The target is a MarR-family DNA-binding transcriptional regulator from Bacillota.

Target sequence: MKDFNIDDSLGFIVAKTNYFMKTYFSKLIKDNGLNVTTEQWAILNAIYHNPGASQTDLARACLKDKTNVTRILDLLVKKGYVVRNIDINDRRIYSITLTEQGENALELLIEISNNANKACISDLNKDEYQELVRSLRIISSSIEKLL

Starting nanobody, numbered sequentially like the target: EVQLVESGGGVVQPGGSLRLSCAASGFSISSSVLYWYRQAAGIERELIASIIRQDYTQYVDSVKGRFTISRDNSENTMYLQMNSLRAEDTGLYYCAKQDDESDPYGDNREDIELVWGQGTLVTVSS

Structure prediction before any mutation:
Amino acid sequence: MKDFNIDDSLGFIVAKTNYFMKTYFSKLIKDNGLNVTTEQWAILNAIYHNPGASQTDLARACLKDKTNVTRILDLLVKKGYVVRNIDINDRRIYSITLTEQGENALELLIEISNNANKACISDLNKDEYQELVRSLRIISSSIEKLL
Amino acid sequence: EVQLVESGGGVVQPGGSLRLSCAASGFSISSSVLYWYRQAAGIERELIASIIRQDYTQYVDSVKGRFTISRDNSENTMYLQMNSLRAEDTGLYYCAKQDDESDPYGDNREDIELVWGQGTLVTVSS
């Protein structure tokens, strides 16, 4: 146990990095006058990439339980960013769709995300960045196989 | 009071065209989710087209490419342009407005309430 240091563990380093990246992104969202959480951002992005998806499909896409997705969707509907509508192909289910206001908000959020990502990697060169992403994807894939 | 009034139905020969209108009052059409349904004799009303926003419209396969849903916010009116009409397109055509979304717990749409128009008759016959 003398040689173990939590500060050097991969799990802690990844968690700390993610905490700072999320905190910075949240600051930039607030600085741009948007009242959107990072969870709401993730759902808006998922809806954009899965137009007309059901709440179950979005929960799967976001790795969240359905109750949590429903709660977040209710907030986004109240903000005017999302609407639930009748699915043209299966009238028994909802389709989840961005409103025009939701698309406009998402376009700004994507721009903010790109700026945040640029800042996050500003001290890395191109090769360091590419190797980091490659390595993180390998780790994620390997662990997913063990679950 | 929220009201929808359809017009523009009539008798047309196969291959012909009609434009249906759905005049809205008591609400703004520009921010509303709107639908066209049709009902042939002895059959339940069938959803055929939807407009969720200006650039997001959907159609069932049987009308895709022939029918176009649109709206004119200045006239507070939705339209259904029907081209290349066929005998099977005969029926009562209804516009509908999505009224409310309660807190649904599933993917089922039974919590969506619709406000209906009275219908306009389209007859396609030679």

All structures and binding outcomes here are computed predictions, not measurements.

The first candidate, p.Gln54Arg + p.Gly106Ala + p.Arg109Ser, ranks about level with the starting nanobody, which remains the template for further edits. In CDR3, Ser109 gives up arginine's contacts with target Ile86 and Arg91 through Tyr94, only grazing the last, and Ala106 loses a backbone hydrogen bond to target Gln55. In CDR2, Arg54 brushes target Glu100 and Tyr56 gains contact with target Pro51. The contacts do not explain why the losses cost so little.

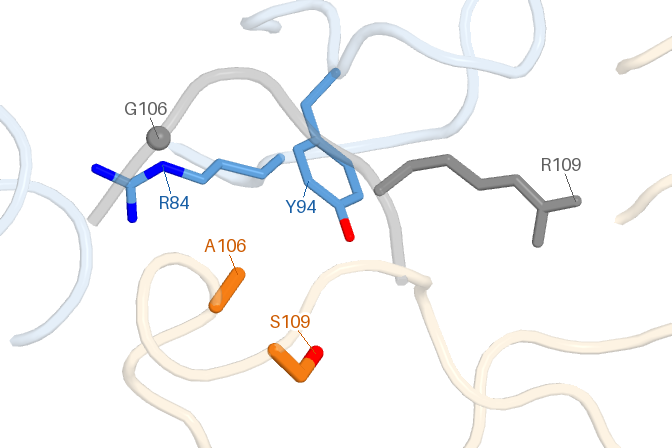
Edits p.Arg109Ser and p.Gly106Ala by target Arg84 and Tyr94, with the old binder overlaid on the new pose (old side chains gray, new orange, target blue). These views use one predicted model apiece and draw its polar contacts as dashes; the text counts only contacts that most of the models share.

With p.Asn108Arg, predicted binding is essentially unchanged, and the template stays. Either side chain at this CDR3 position only skims target Arg92, Ile93 and Tyr94, so the added length and charge appear to find no partner.

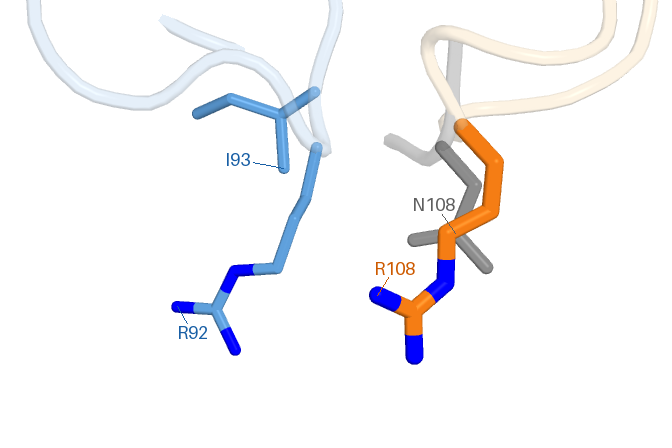
Edit p.Asn108Arg beside target Arg92 and Ile93.

The edit p.Asp107Arg is predicted to boost binding and enters the template. Aspartate at this CDR3 position hydrogen-bonds with target Gln55, Thr56 and Tyr94 and rests against Ile93. Arginine trades those contacts for a salt bridge to target Asp74, while binder Gly106 loses its bond to target Gln55. Since binder Asp103 also starts close to target Asp74, a likely benefit is a better charge match between an acidic loop and an acidic patch.

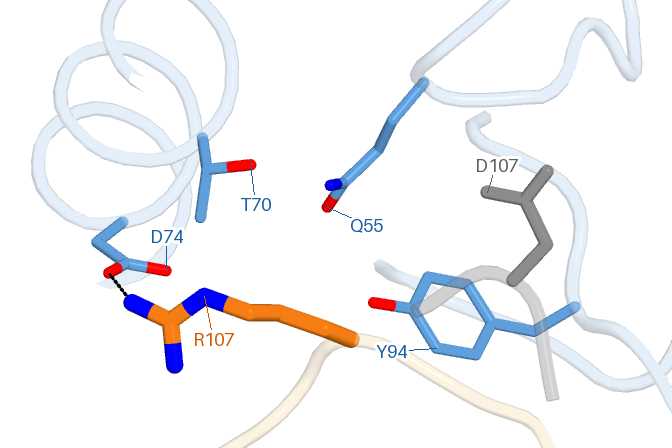
Edit p.Asp107Arg with target Gln55, Thr70, Asp74 and Tyr94, the old binder overlaid on the new pose.

Candidate p.Arg53His + p.Asn108Phe + p.Arg109Leu ranks far worse and is dropped. It yields no reliable model of the complex. In the template, CDR2 Arg53 forms a salt bridge with target Glu103, bonds to the backbone of Leu98 and touches Thr99; a shorter, mostly neutral histidine may be unable to do the same. However, binder Asn108 and Arg109, both beside target Tyr94, change too, so no single edit can be blamed.

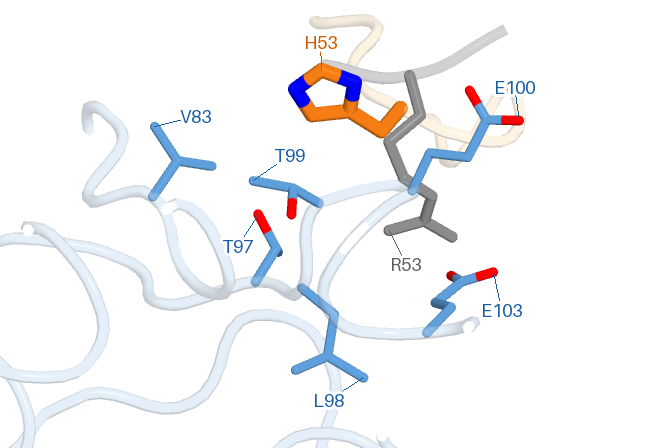
Edit p.Arg53His among target Val83, Thr97 through Glu100, and Glu103.

Next, p.Arg107Tyr comes out behind in the prediction, and arginine stays. The salt bridge to target Asp74 disappears, leaving tyrosine in faint contact with target Gln55 and Thr70. This suggests that arginine's advantage comes from its charge more than its bulk.

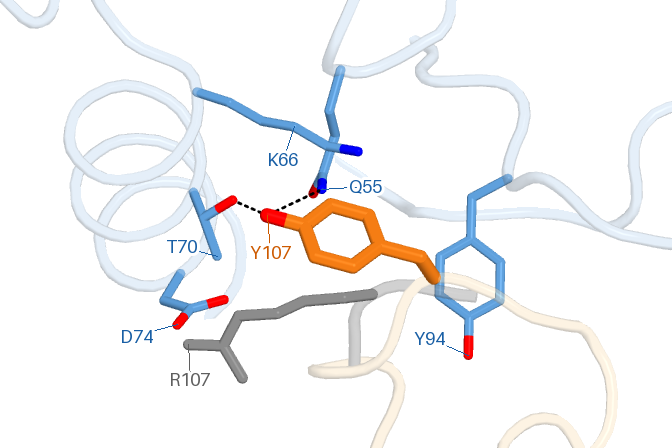
Edit p.Arg107Tyr with target Gln55, Lys66, Thr70, Asp74 and Tyr94.

The combination p.Ser30Arg + p.Arg53Gly + p.Gln54Arg is predicted to bind better and becomes the template. Binder positions 30 and 54 previously have no stable partner. Now CDR1 Arg30 forms a salt bridge with target Glu100, while CDR2 Arg54 lies against target Glu100 and Glu103, hydrogen-bonds to Glu103 and Asn104, and pairs with Glu107. Binder Gly53 surrenders the old arginine's bonds. The relocated charges seem to cover this acidic helix more fully, though the edits' contributions cannot be separated.

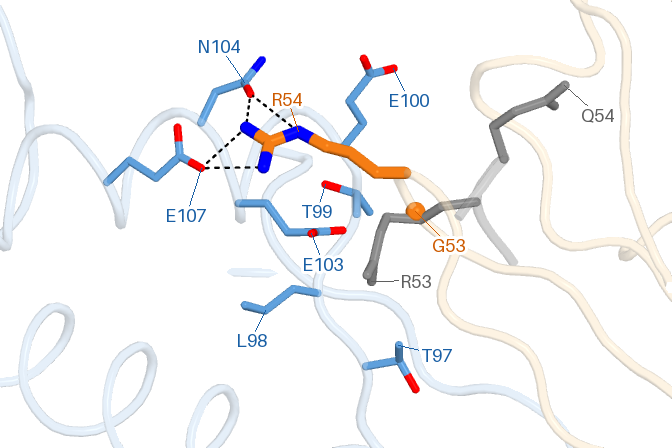
Edits p.Arg53Gly and p.Gln54Arg facing target Thr97 through Glu100, Glu103, Asn104 and Glu107.

A single CDR1 edit, p.Val33Ile, is predicted to diminish binding sharply and is not kept. Both side chains sit against target Val83. Elsewhere, framework Arg45 gains a backbone hydrogen bond to target Arg91, and binder Arg54 loses its packing against target Glu100. The extra carbon may crowd the target strand and shift the binder, but these modest contact changes do not account for so large a drop.

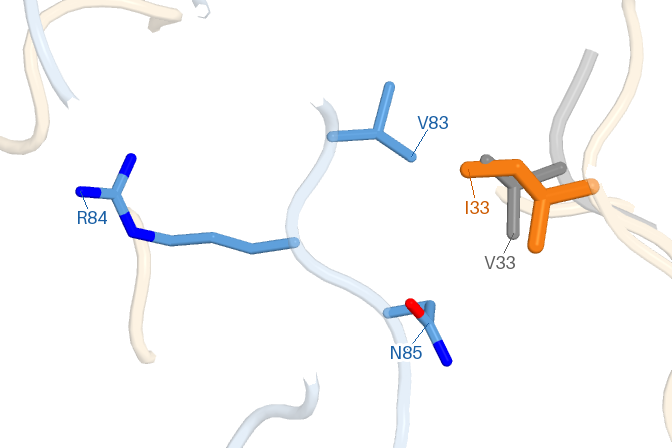
Edit p.Val33Ile next to target Val83, Arg84 and Asn85.

Candidate p.Gly53Phe + p.Arg107Trp + p.Arg109Tyr comes out far behind, leaving the template in place. No dependable pose emerges. In the template, Gly53 lies lightly against target Leu98 through Glu100 and Glu103, binder Arg107 now only grazes target Asp74 and Arg84, and binder Arg109 bonds through its backbone to target Tyr94. Adding three aromatic side chains while removing two positive charges could spoil both fit and charge balance.

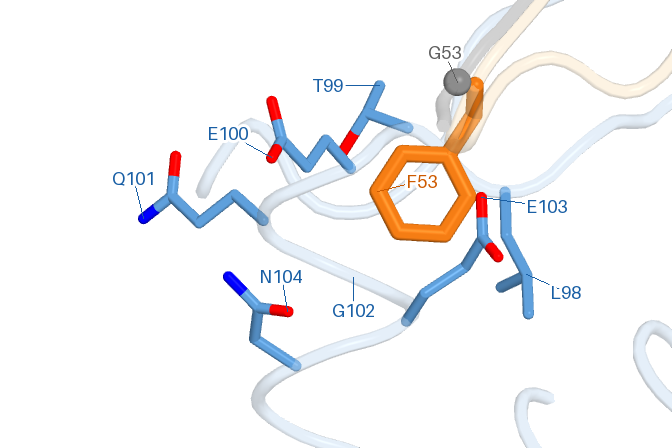
Edit p.Gly53Phe overlaid on the earlier pose, with target Leu98 through Asn104.

For p.Ser50Ala + p.Tyr59Arg + p.Gly106Tyr, the prediction is much worse binding, and none of the edits is retained. The binder cannot be placed with confidence. The template's CDR2 Ser50 and Tyr59 only brush target Ile88, and its Gly106 has no lasting contact, so lost contacts explain little. These residues may instead support the nanobody's own shape; glycine, for instance, allows turns that other residues resist.

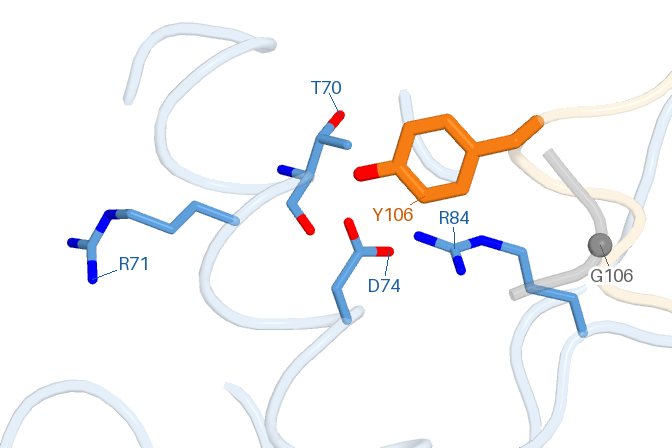
Edit p.Gly106Tyr overlaid on the earlier pose, near target Thr70, Arg71, Asp74 and Arg84.

The set p.Arg54Lys + p.Arg107Trp + p.Arg109Phe ranks far worse and is discarded. Its binding pose is unresolved. Lysine keeps the charge of binder Arg54 but lacks its broad guanidinium group, which may matter beside target Asn104 and Glu107. Replacing both CDR3 arginines with aromatics is an equally plausible cause.

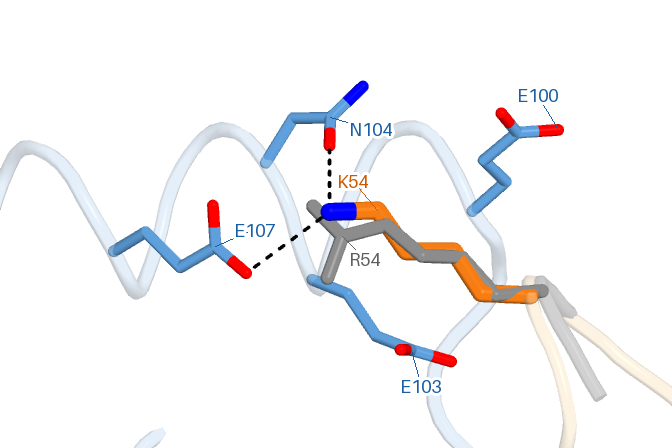
Edit p.Arg54Lys with target Glu100, Glu103, Asn104 and Glu107.

Combining p.Arg54Lys + p.Gln58Trp + p.Arg109Glu is predicted to diminish binding greatly, so the template holds. Again there is no trustworthy complex to inspect. Tryptophan adds considerable bulk where CDR2 Gln58 meets target Ile88, and glutamate adds negative charge to an already acidic CDR3. Either change could contribute, as could the lysine.

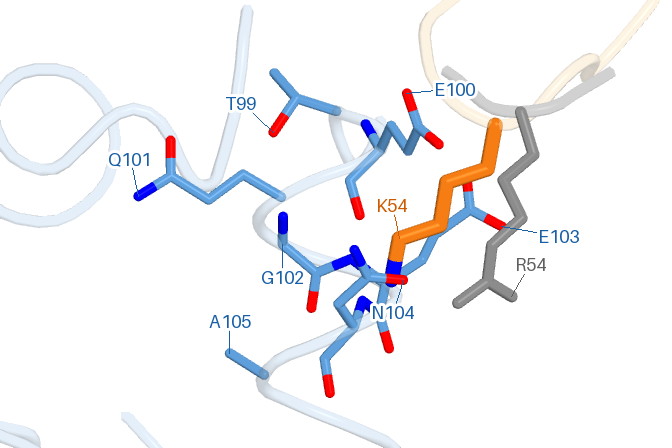
Edit p.Arg54Lys overlaid on the earlier pose, along target Thr99 through Ala105.

Candidate p.Arg54Lys + p.Gln58Phe + p.Gln98Tyr falls far behind in the prediction and is set aside. It has no convincing pose either. Rings replace the binder glutamines that touch target Ile88 and, from CDR3, hydrogen-bond to the backbone of target Arg84. All three candidates with binder Lys54 fare badly, but each carries other substantial edits, so the case against lysine is unproven.

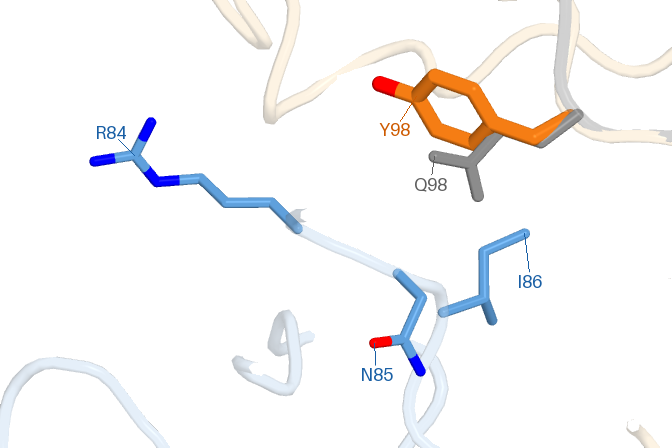
Edit p.Gln98Tyr overlaid on the earlier pose, beside target Arg84, Asn85 and Ile86.

With p.Ile52Thr + p.Pro104Leu + p.Arg107Tyr, the nanobody is predicted to bind worse, and the template is unchanged. CDR3 gains contacts: Leu104 engages target Arg84 and Tyr94, while binder Tyr107 meets target Gln55, Lys66 and Thr70 and hydrogen-bonds to Thr56. But CDR2 Thr52 keeps only target Thr97, losing Asn85. Binder Arg54 also loses its hydrogen bonds to target Glu103 and Asn104, and binder Arg30 its packing against target Glu100. The gains in CDR3 apparently fail to offset a lost charge and a looser hold elsewhere.

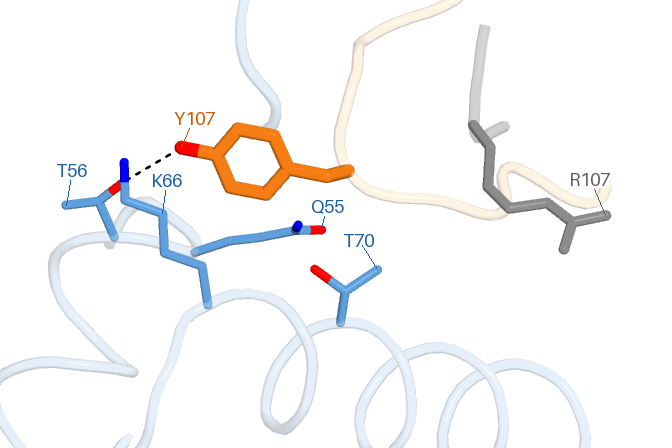
Edit p.Arg107Tyr with target Gln55, Thr56, Lys66 and Thr70, the old binder overlaid on the new pose.

Candidate p.Ser31Tyr + p.Val33Ser + p.Pro104Ala ranks better and becomes the template. In CDR1, Tyr31 reaches target Thr99, Glu100 and Glu103, hydrogen-bonding to the last, where serine has no stable contact. Binder Ser33 exchanges packing against target Val83 for a hydrogen bond to Asn85. CDR3 Ala104 merely brushes target Val77, but binder Asp103 and Arg107 gain hydrogen bonds to target Arg84 and Tyr94 respectively, perhaps because removing proline frees the loop. Binder Arg54 loses some of its helix contacts. The predicted gain belongs to the edits as a group.

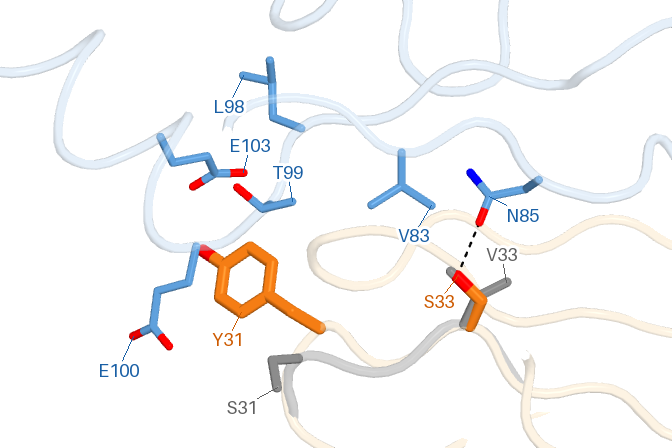
Edits p.Ser31Tyr and p.Val33Ser with target Val83, Asn85, Leu98 through Glu100, and Glu103, the old binder overlaid on the new pose.

The edits p.Arg30Pro + p.Ser33Thr + p.Gln98Arg together rank far worse and are not adopted. Binder Pro30 forfeits the salt bridge to target Glu100, and binder Arg98 loses glutamine's bond to the backbone of target Arg84. Binder Thr33 preserves the bond to target Asn85. CDR3 also appears unsettled: its Asp103 and Leu114 release target Arg84 and Ile86 respectively, and its Arg107 now sits near the like charge of target Arg84. Weakening the helix and strand contacts at once plausibly explains the drop.

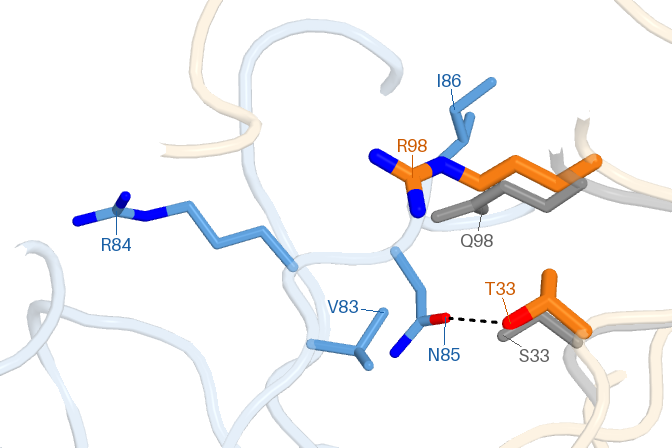
Edits p.Gln98Arg and p.Ser33Thr along target Val83 through Ile86.

The best design overall carries p.Ser30Arg + p.Ser31Tyr + p.Val33Ser + p.Arg53Gly + p.Gln54Arg + p.Pro104Ala + p.Asp107Arg. It is predicted to bind far better than the starting nanobody, with a confidently modelled interface.

Final sequence: EVQLVESGGGVVQPGGSLRLSCAASGFSIRYSSLYWYRQAAGIERELIASIIGRDYTQYVDSVKGRFTISRDNSENTMYLQMNSLRAEDTGLYYCAKQDDESDAYGRNREDIELVWGQGTLVTVSS

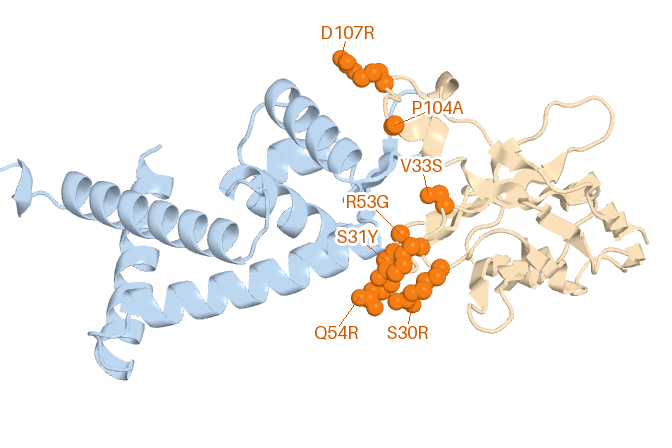
The whole final complex, with the target pale blue, the binder pale orange and side chains that differ from the start as orange spheres.

The predictions favor a binder that holds both the target's acidic helix and its neighboring strands. At the helix, they favor arginines at binder positions 30 and 54, paired with target Glu100 and Glu103, alongside binder Tyr31 and Gly53.

Along the strand, they favor hydrogen bonds from well-fitted side chains: small, polar binder Ser33 to target Asn85, binder Gln98 and Asp103 to the backbone of target Arg84, and binder Tyr35 to that of target Ile86. Two target isoleucines call for nonpolar cover: Ile86 from binder Tyr35, Ile112 and Leu114, and Ile88 from binder Leu47 and Val60, joined by Gln58. Binder Ile52 covers target Asn85 and Thr97.

In CDR3, the backbone of residues 106 to 109 engages target Tyr94. Arginine is favored over aspartate or tyrosine at binder position 107, although its salt bridge to target Asp74 does not persist in the final model.

The clearest edits to avoid are isoleucine at binder position 33 and tyrosine at 107, each tested alone. The predictions also disfavor combinations that strip out arginines or put large side chains at binder positions 58, 98 or 106, though the individual causes remain uncertain.